# Minibinder design against a 4Fe-4S ferredoxin-type domain-containing protein

Target sequence: MSETAKRKEAYPVINIDECKACERCILACPREVLEMSHDINKRGYHYAFYKGEGCNACGNCYYTCPEPLAVEVHIPKKPGKSKSAEKTKKAINKEAE

Starting binder: GNNHVNKKDVIYITDTMIAIKKVIKEKGKSHPKAVKKIKKLRKKIVKLQVKGDKKSIKKAVKLAKKANKIIKKIQ

Folding the sequences together gives this model.
Amino acid sequence: MSETAKRKEAYPVINIDECKACERCILACPREVLEMSHDINKRGYHYAFYKGEGCNACGNCYYTCPEPLAVEVHIPKKPGKSKSAEKTKKAINKEAE
Amino acid sequence: GNNHVNKKDVIYITDTMIAIKKVIKEKGKSHPKAVKKIKKLRKKIVKLQVKGDKKSIKKAVKLAKKANKIIKKIQ
């Protein structure tokens, strides 16, 4: 359970060439999973990058980034349990509320 | 409920966190009591950002407003 859930965490994706090094996403991230790269993108900016784990899917980095295409937050669907078909029917009913 | 957190609220919180970082560095010795209050507010704001839902973000905005009022008084 916990091992599978850990592997399927949300994660931010930085479009490297859209980042302009403002550092807002780093300051907005409550889990501190972003830092500035020592590398420079094509525009000469040290871009933000994901350390690789710990994202909680809050979306703050996406919301605070002034560059409209620079940050995404990917939320994987739970791969989950072998009861996917039955669980899908239940989830559909819940979401249709 | 949907997943939409207000973008302006998150920007406001982030701007406040930037100001908090600056004030702690610059005013920590001259205004230790005010900075202690700001540090406590920062911790609460971070906890609410970790929860990340709409209600928590609205609460974080309220705490950010309190922090900004203190910051303005000691600048």
């Amino acid at each position: 359970m916990s091992e599978t859930a850990k592997r399927k965490e949300a994660y931010p994706v930085i479009n490297i060439d859209e980042c302009k090094a403002c550092e807002r996403c780093i300051l907005a991230c409550p889990r501190e999973v972003l830092e500035m790269s020592h590398d420079i993108n094509k525009r000469g900016y040290h871009y933000a990058f994901y350390k690789g784990e710990g994202c909680n899917a809050c979306g703050n980095c996406y919301y605070t980034c002034p560059e409209p295409l620079a940050v995404e937050v990917h939320i994987p669907k739970k791969p989950g349990k072998s009861k996917s078909a039955e669980k899908t029917k239940k989830a559909i009913n819940k979401e249709a509320e | 409920g949907n997943n939409h957190v207000n973008k302006k609220d998150v920007i406001y919180i982030t701007d406040t966190m930037i100001a908090i970082k600056k004030v702690i560095k610059e005013k920590g010795k001259s205004h230790p009591k005010a900075v202690k209050k700001i540090k406590k507010l920062r911790k609460k704001i971070v906890k609410l950002q970790v929860k990340g839902d709409k209600k928590s973000i609205k609460k974080a905005v309220k705490l950010a407003k309190k922090a900004n009022k203190i910051i303005k008084k000691i600048q």

All structures and outcomes here are computed rather than measured, with each effect inferred from how a structure prediction model rates the interface.

## Binder helices 1 and 2

Trial 1 makes the replacement Q49V in binder helix 2, which is expected to hurt. Valine trades glutamine's flexible, hydrogen-bonding amide for a short, branched hydrocarbon. The model cannot place the binder on the target reliably with either residue, so no contact explains the difference. The starting design remains the incumbent, the best design so far.

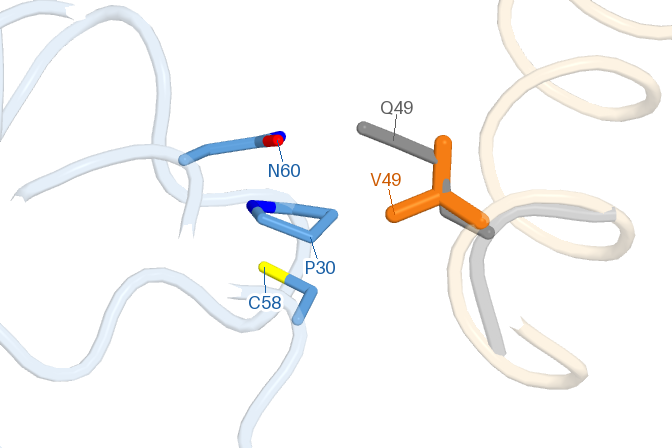
Q49V near target Pro30, Cys58 and Asn60, with the old binder laid onto the new pose; in the close-ups the old side chain is gray, the new one orange and target residues blue. In every panel, a dashed line is a polar contact in that particular model; some don't hold up in repeat predictions, and the text doesn't count them.

In trial 2, V10M in helix 1 makes the binder more likely to bind, by the model. With Val10 there is no dependable binding arrangement; with Met10 one emerges, and the methionine lies against target Tyr63. A long, pliable, sulfur-containing side chain suits an aromatic ring and may reach a surface that valine cannot. Methionine is also better suited to a helix. V10M is carried forward in the new incumbent.

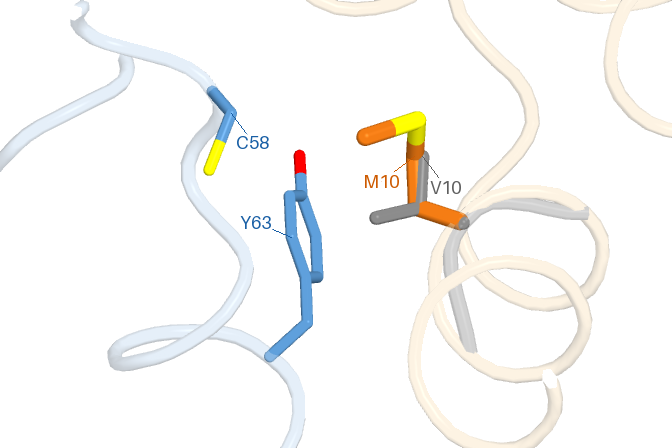
V10M with target Cys58 and Tyr63, the old binder laid onto the new pose.

## Around target Leu27, Tyr63 and Asn60

Trial 3 tests K21E in helix 1, and the variant is predicted to bind more weakly than the incumbent. Binder Lys21 donates hydrogen bonds to the backbone of target Ile26 and Cys29 and rests against Leu27. Glutamate cannot donate to backbone carbonyls, and it brings a negative charge close to target Glu32. Lost bonds and repulsion probably both contribute, and Lys21 stays.

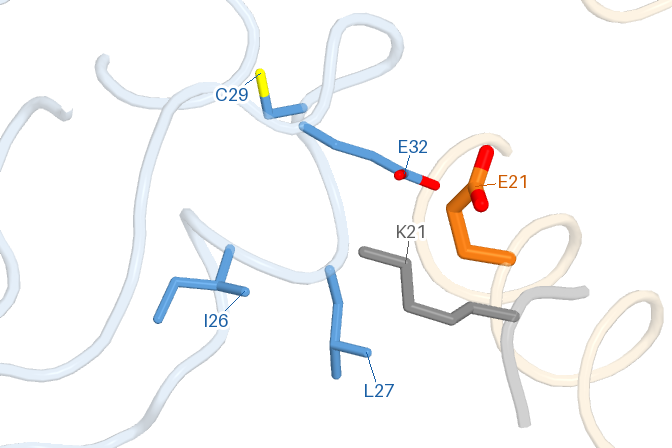
K21E with target Ile26, Leu27, Cys29 and Glu32.

The same charge reversal near the start of helix 1, K7E in trial 4, is predicted to be harmless. Binder Lys7 leans on target Tyr63, and glutamate does likewise. This suggests that the contact depends on the hydrocarbon part of the side chain more than on the charge at its tip. With nothing gained, the incumbent keeps Lys7.

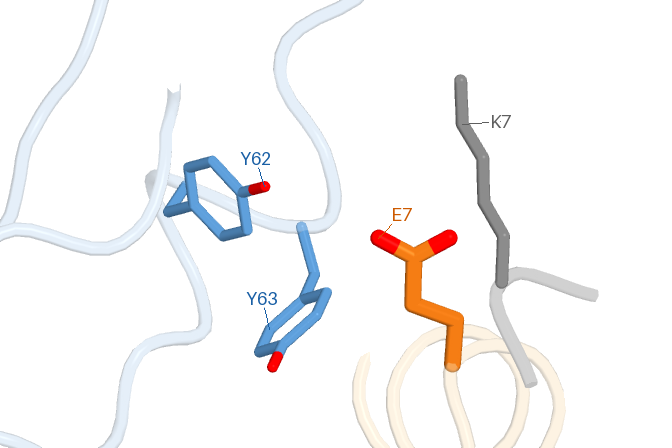
K7E with target Tyr62 and Tyr63.

Trial 5 combines K7Y/Q49H, leaving a binder that is far less likely to bind, by the model. In the incumbent, Lys7 meets target Tyr63, while binder Gln49 sits against target Cys58 and hydrogen-bonds to Asn60. With both replaced, the model no longer settles on a placement. Either rigid ring could fit poorly where a flexible chain was, but their effects cannot be separated. Neither is kept.

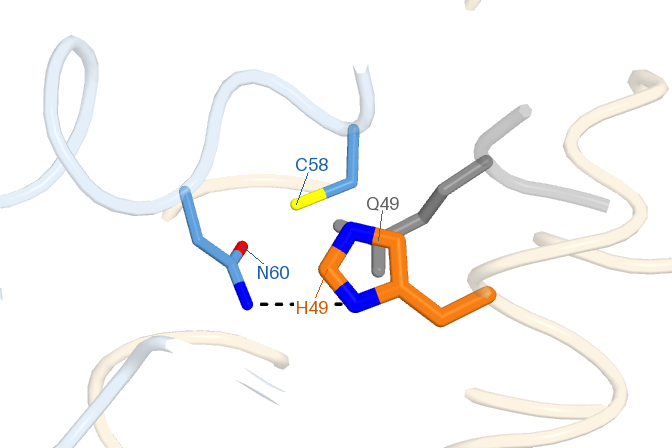
Q49H, one of the replacements in this trial, with target Cys58 and Asn60.

For trial 6 the pair is I11L/Q49A, which is expected to hurt badly. Binder Ile11 in helix 1 contacts target Tyr63, and leucine offers similar bulk with different branching. Alanine at 49 lacks both the reach that glutamine uses at target Cys58 and the amide that bonds to Asn60. Again the binder's placement becomes uncertain. Losing Gln49 is a plausible cause shared with the previous trial, though I11L may also contribute. The incumbent stands.

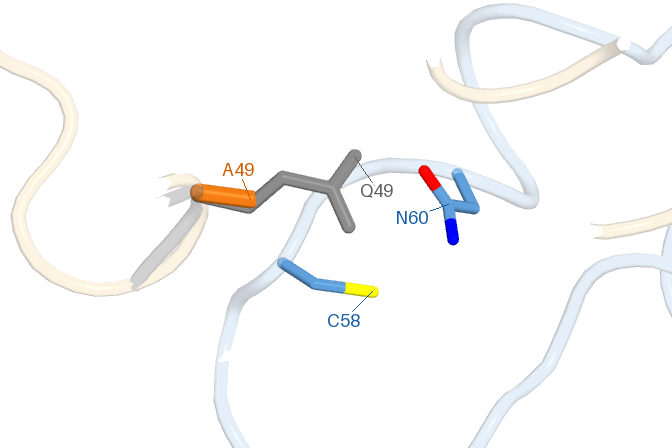
Q49A with target Cys58 and Asn60, the variant laid onto the earlier design's pose.

Trial 7 introduces K21L, with weaker binding predicted. Leucine preserves the contact with target Leu27 but cannot make lysine's hydrogen bonds to the Ile26 and Cys29 backbone. Binder Thr14 picks up a contact with target Tyr63, which apparently does not compensate. Since a neutral residue loses ground here as an acidic one does, the lysine's amino group seems valuable in itself. Lys21 is retained.

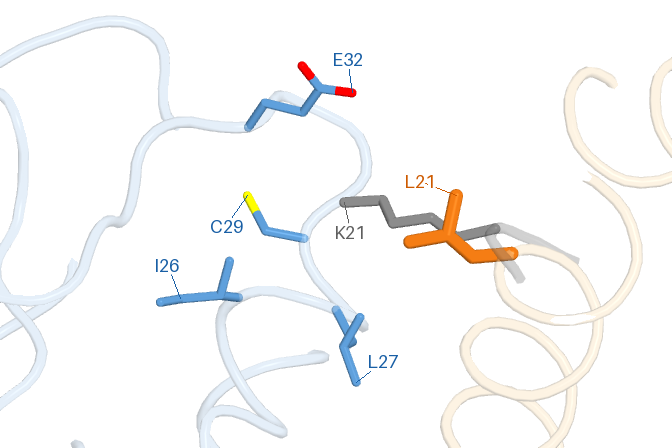
K21L with target Ile26, Leu27, Cys29 and Glu32.

## The middle of helix 1 and its neighbors

In trial 8, I11M/T14A is predicted to bind much more tightly. Met11 takes over isoleucine's contact with target Tyr63. Binder Thr14 lies against target Asn60 and Thr64 and hydrogen-bonds to Asn60; alanine gives up that bond but touches both residues and Tyr63 as well. Elsewhere, binder Asp15 gains a hydrogen bond to target Thr64, and binder Met17 now meets target Ala28.

A smaller residue at 14 may let helix 1 settle closer to the target. Both replacements also exchange a β-branched residue, one that forks right next to the backbone, for one that favors a helix. Neither is tested alone, so the gain belongs to the pair, and both enter the incumbent.

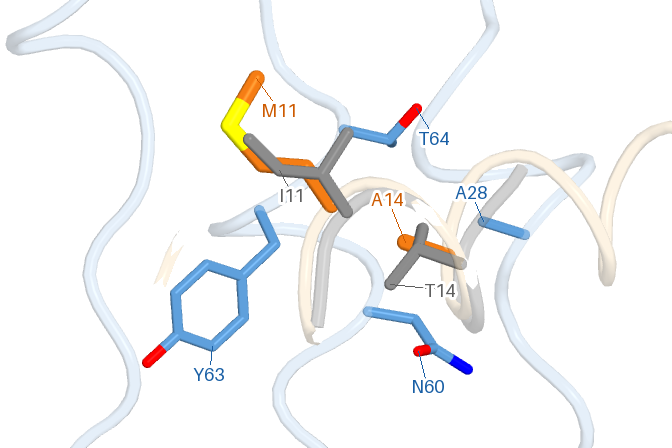
I11M/T14A with target Ala28, Asn60, Tyr63 and Thr64.

Trial 9, A14V, is predicted to be very harmful. Valine still touches target Asn60 and Thr64 but loses alanine's contact with Tyr63. The disruption spreads along the helix: binder Met11 leaves Tyr63, Asp15 loses its bond to Thr64, and Met17 parts from Ala28. Valine is shaped much like the earlier threonine, which supports the inference that a branched residue here props the surfaces apart. Ala14 stays.

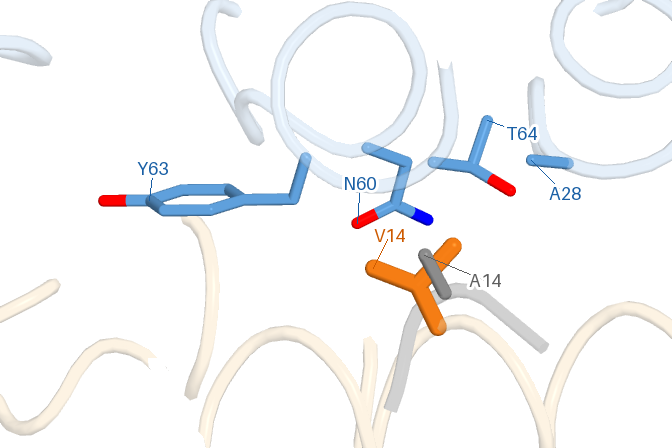
A14V with target Ala28, Asn60, Tyr63 and Thr64.

With Q49K in trial 10, the design is less likely to bind, by the model. Like glutamine, lysine lies against target Cys58 and hydrogen-bonds to Asn60, and it adds a bond to the Cys58 backbone. These contacts do not explain the setback, although a charge may be costly to tuck into a spot where a neutral amide serves. The incumbent keeps Gln49.

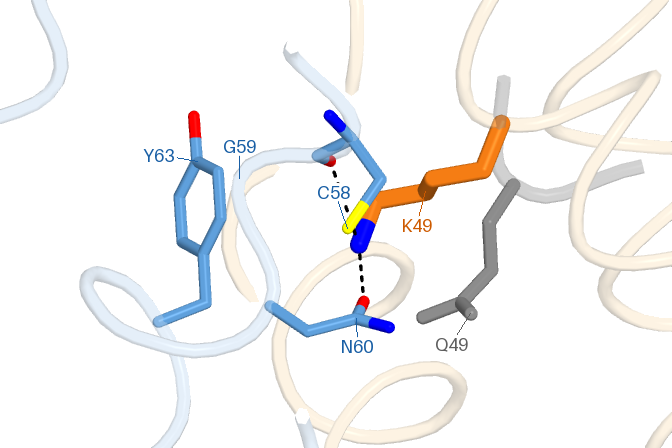
Q49K with target Cys58, Gly59, Asn60 and Tyr63.

Trial 11 makes K22M in helix 1, and predicted binding is essentially unchanged. Binder Lys22 only grazes target Leu27, whereas methionine makes fuller contact. The position probably lies at the rim of the interface, where a little more hydrophobic contact counts for little. The replacement is not adopted.

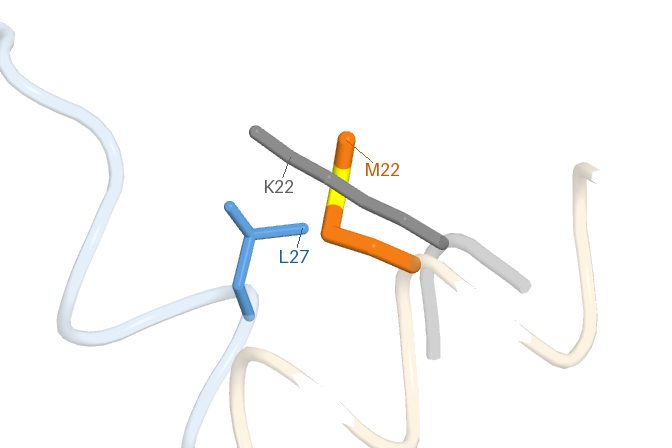
K22M with target Leu27.

M17T, in trial 12, is expected to hurt. Threonine retains methionine's contact with target Ala28 and adds a hydrogen bond to Asn60. The new bond apparently fails to offset the cost of a shorter, more polar side chain that is less comfortable in a helix, though the contacts alone do not establish this. Met17 remains.

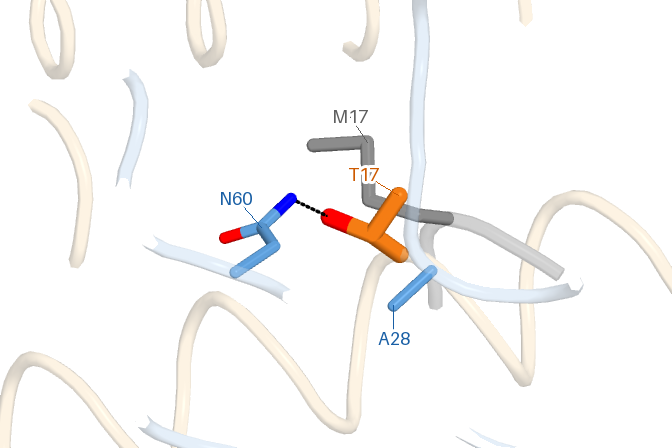
M17T with target Ala28 and Asn60.

Trial 13 joins A14V/M17K, and much weaker binding is predicted. In the incumbent, Ala14 nestles against target Asn60, Tyr63 and Thr64, and Met17 against Ala28; the variant has no reliable placement at all. A14V is already predicted to be very harmful alone, so the share due to lysine is unknown, even if a charge seems ill suited to Ala28's methyl group. Both replacements are dropped.

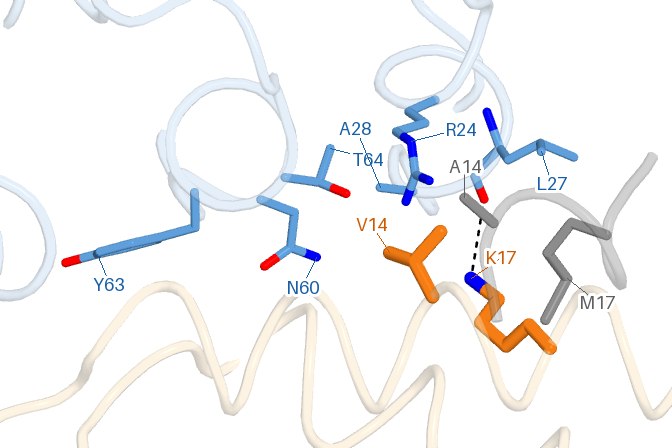
A14V/M17K with target Arg24, Leu27, Ala28, Asn60, Tyr63 and Thr64.

## Helix 1 and the loop before it

In trial 14, N6S is expected neither to help nor to hurt. Binder position 6 lies in the loop leading into helix 1, and neither asparagine nor serine makes lasting contact with the target. Exchanging small polar residues there presumably leaves the interface undisturbed. The incumbent keeps Asn6.

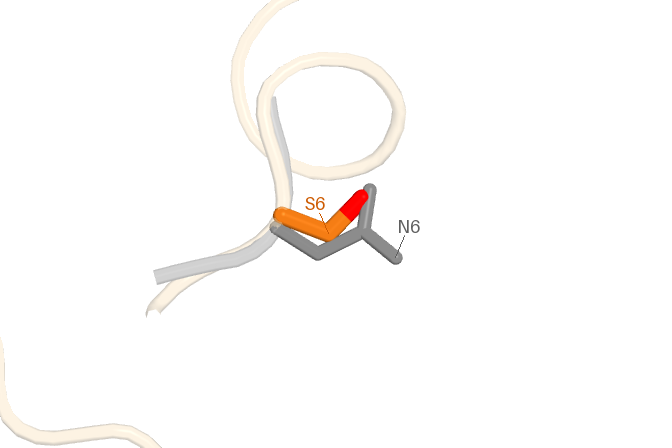
N6S, with the old binder laid onto the new pose and no target residue close enough to be drawn.

Trial 15 pairs K7M/M17P, a combination predicted to be very harmful. Met7 still meets target Tyr63 and Pro17 still meets Ala28. However, binder Ala14 loses touch with target Thr64, and the salt bridge that binder Lys21 makes with target Glu32 in the incumbent breaks. Proline lacks the backbone NH a helix needs, so a distortion between positions 14 and 21 is the likely cause, though K7M is not tested separately. Neither is carried forward.

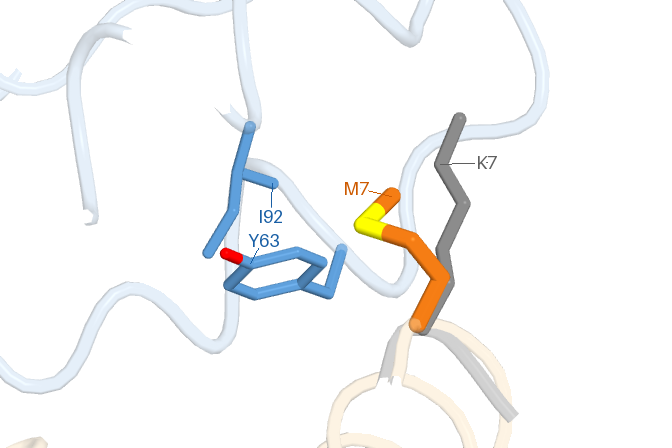
K7M, one of the replacements in this trial, with target Tyr63 and Ile92, the old binder laid onto the new pose.

Trial 16 makes I18V, which is expected to help. Binder Ile18 sits among target Arg24, Leu27, Ala28 and Thr64, and valine, one carbon smaller, keeps all of these neighbors. Binder Lys22 also comes to rest properly against Leu27. Trimming the side chain may allow this part of the helix to sit closer. I18V joins the incumbent.

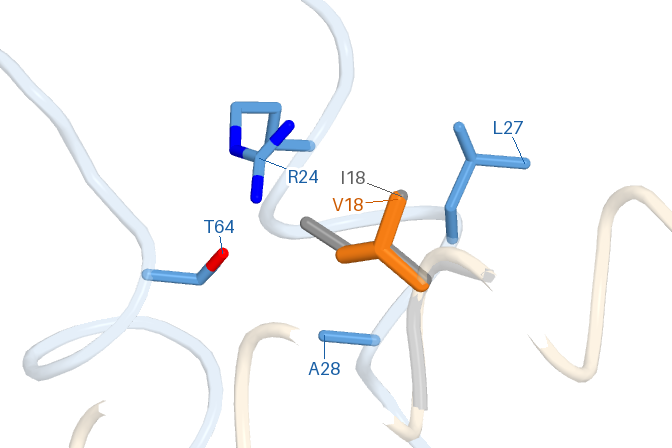
I18V with target Arg24, Leu27, Ala28 and Thr64.

## The overall best design

The best design carries V10M/I11M/T14A/I18V. It is far more likely to bind, by the model, than the starting design, and its interface is predicted with confidence.

Final binder: GNNHVNKKDMMYIADTMVAIKKVIKEKGKSHPKAVKKIKKLRKKIVKLQVKGDKKSIKKAVKLAKKANKIIKKIQ

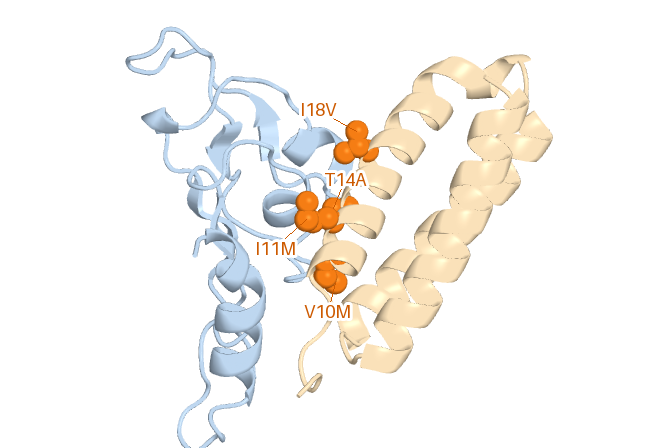
The whole final complex, with the target in pale blue, the binder in pale orange and the side chains that differ from the start as orange spheres.

## What the target wants from a binder

The predictions favor a continuous helix laid across the target's helical residues Arg24, Leu27, Ala28, Asn60, Tyr63 and Thr64. Long, flexible side chains suit target Tyr63, which meets binder Lys7, Met10 and Met11, although the benefit of Met11 is not isolated. The center favors compact residues: alanine at binder position 14 and valine at 18. Beside them, binder Met17 is preferred over threonine against target Ala28.

Polar contacts flank this core. In the final model, binder Asp15 forms a salt bridge with target Arg24 and a hydrogen bond with Thr64, though it is never varied. Binder position 21 favors lysine, which lies along target Leu27 and pairs with Glu32. On helix 2, position 49 favors glutamine against target Cys58 and Asn60, while the untested Val46 and Val50 contact target loop residues Pro30 and Asn56.

The predictions argue against a β-branched residue at binder position 14, an acidic or purely hydrophobic one at 21, replacing Gln49 and, probably, proline within helix 1. There is more freedom at the edges, where N6S, K7E and K22M are each predicted to be harmless. An extra hydrogen bond, as at 17 or 49, does not guarantee tighter predicted binding; a close fit along the helix appears to matter more.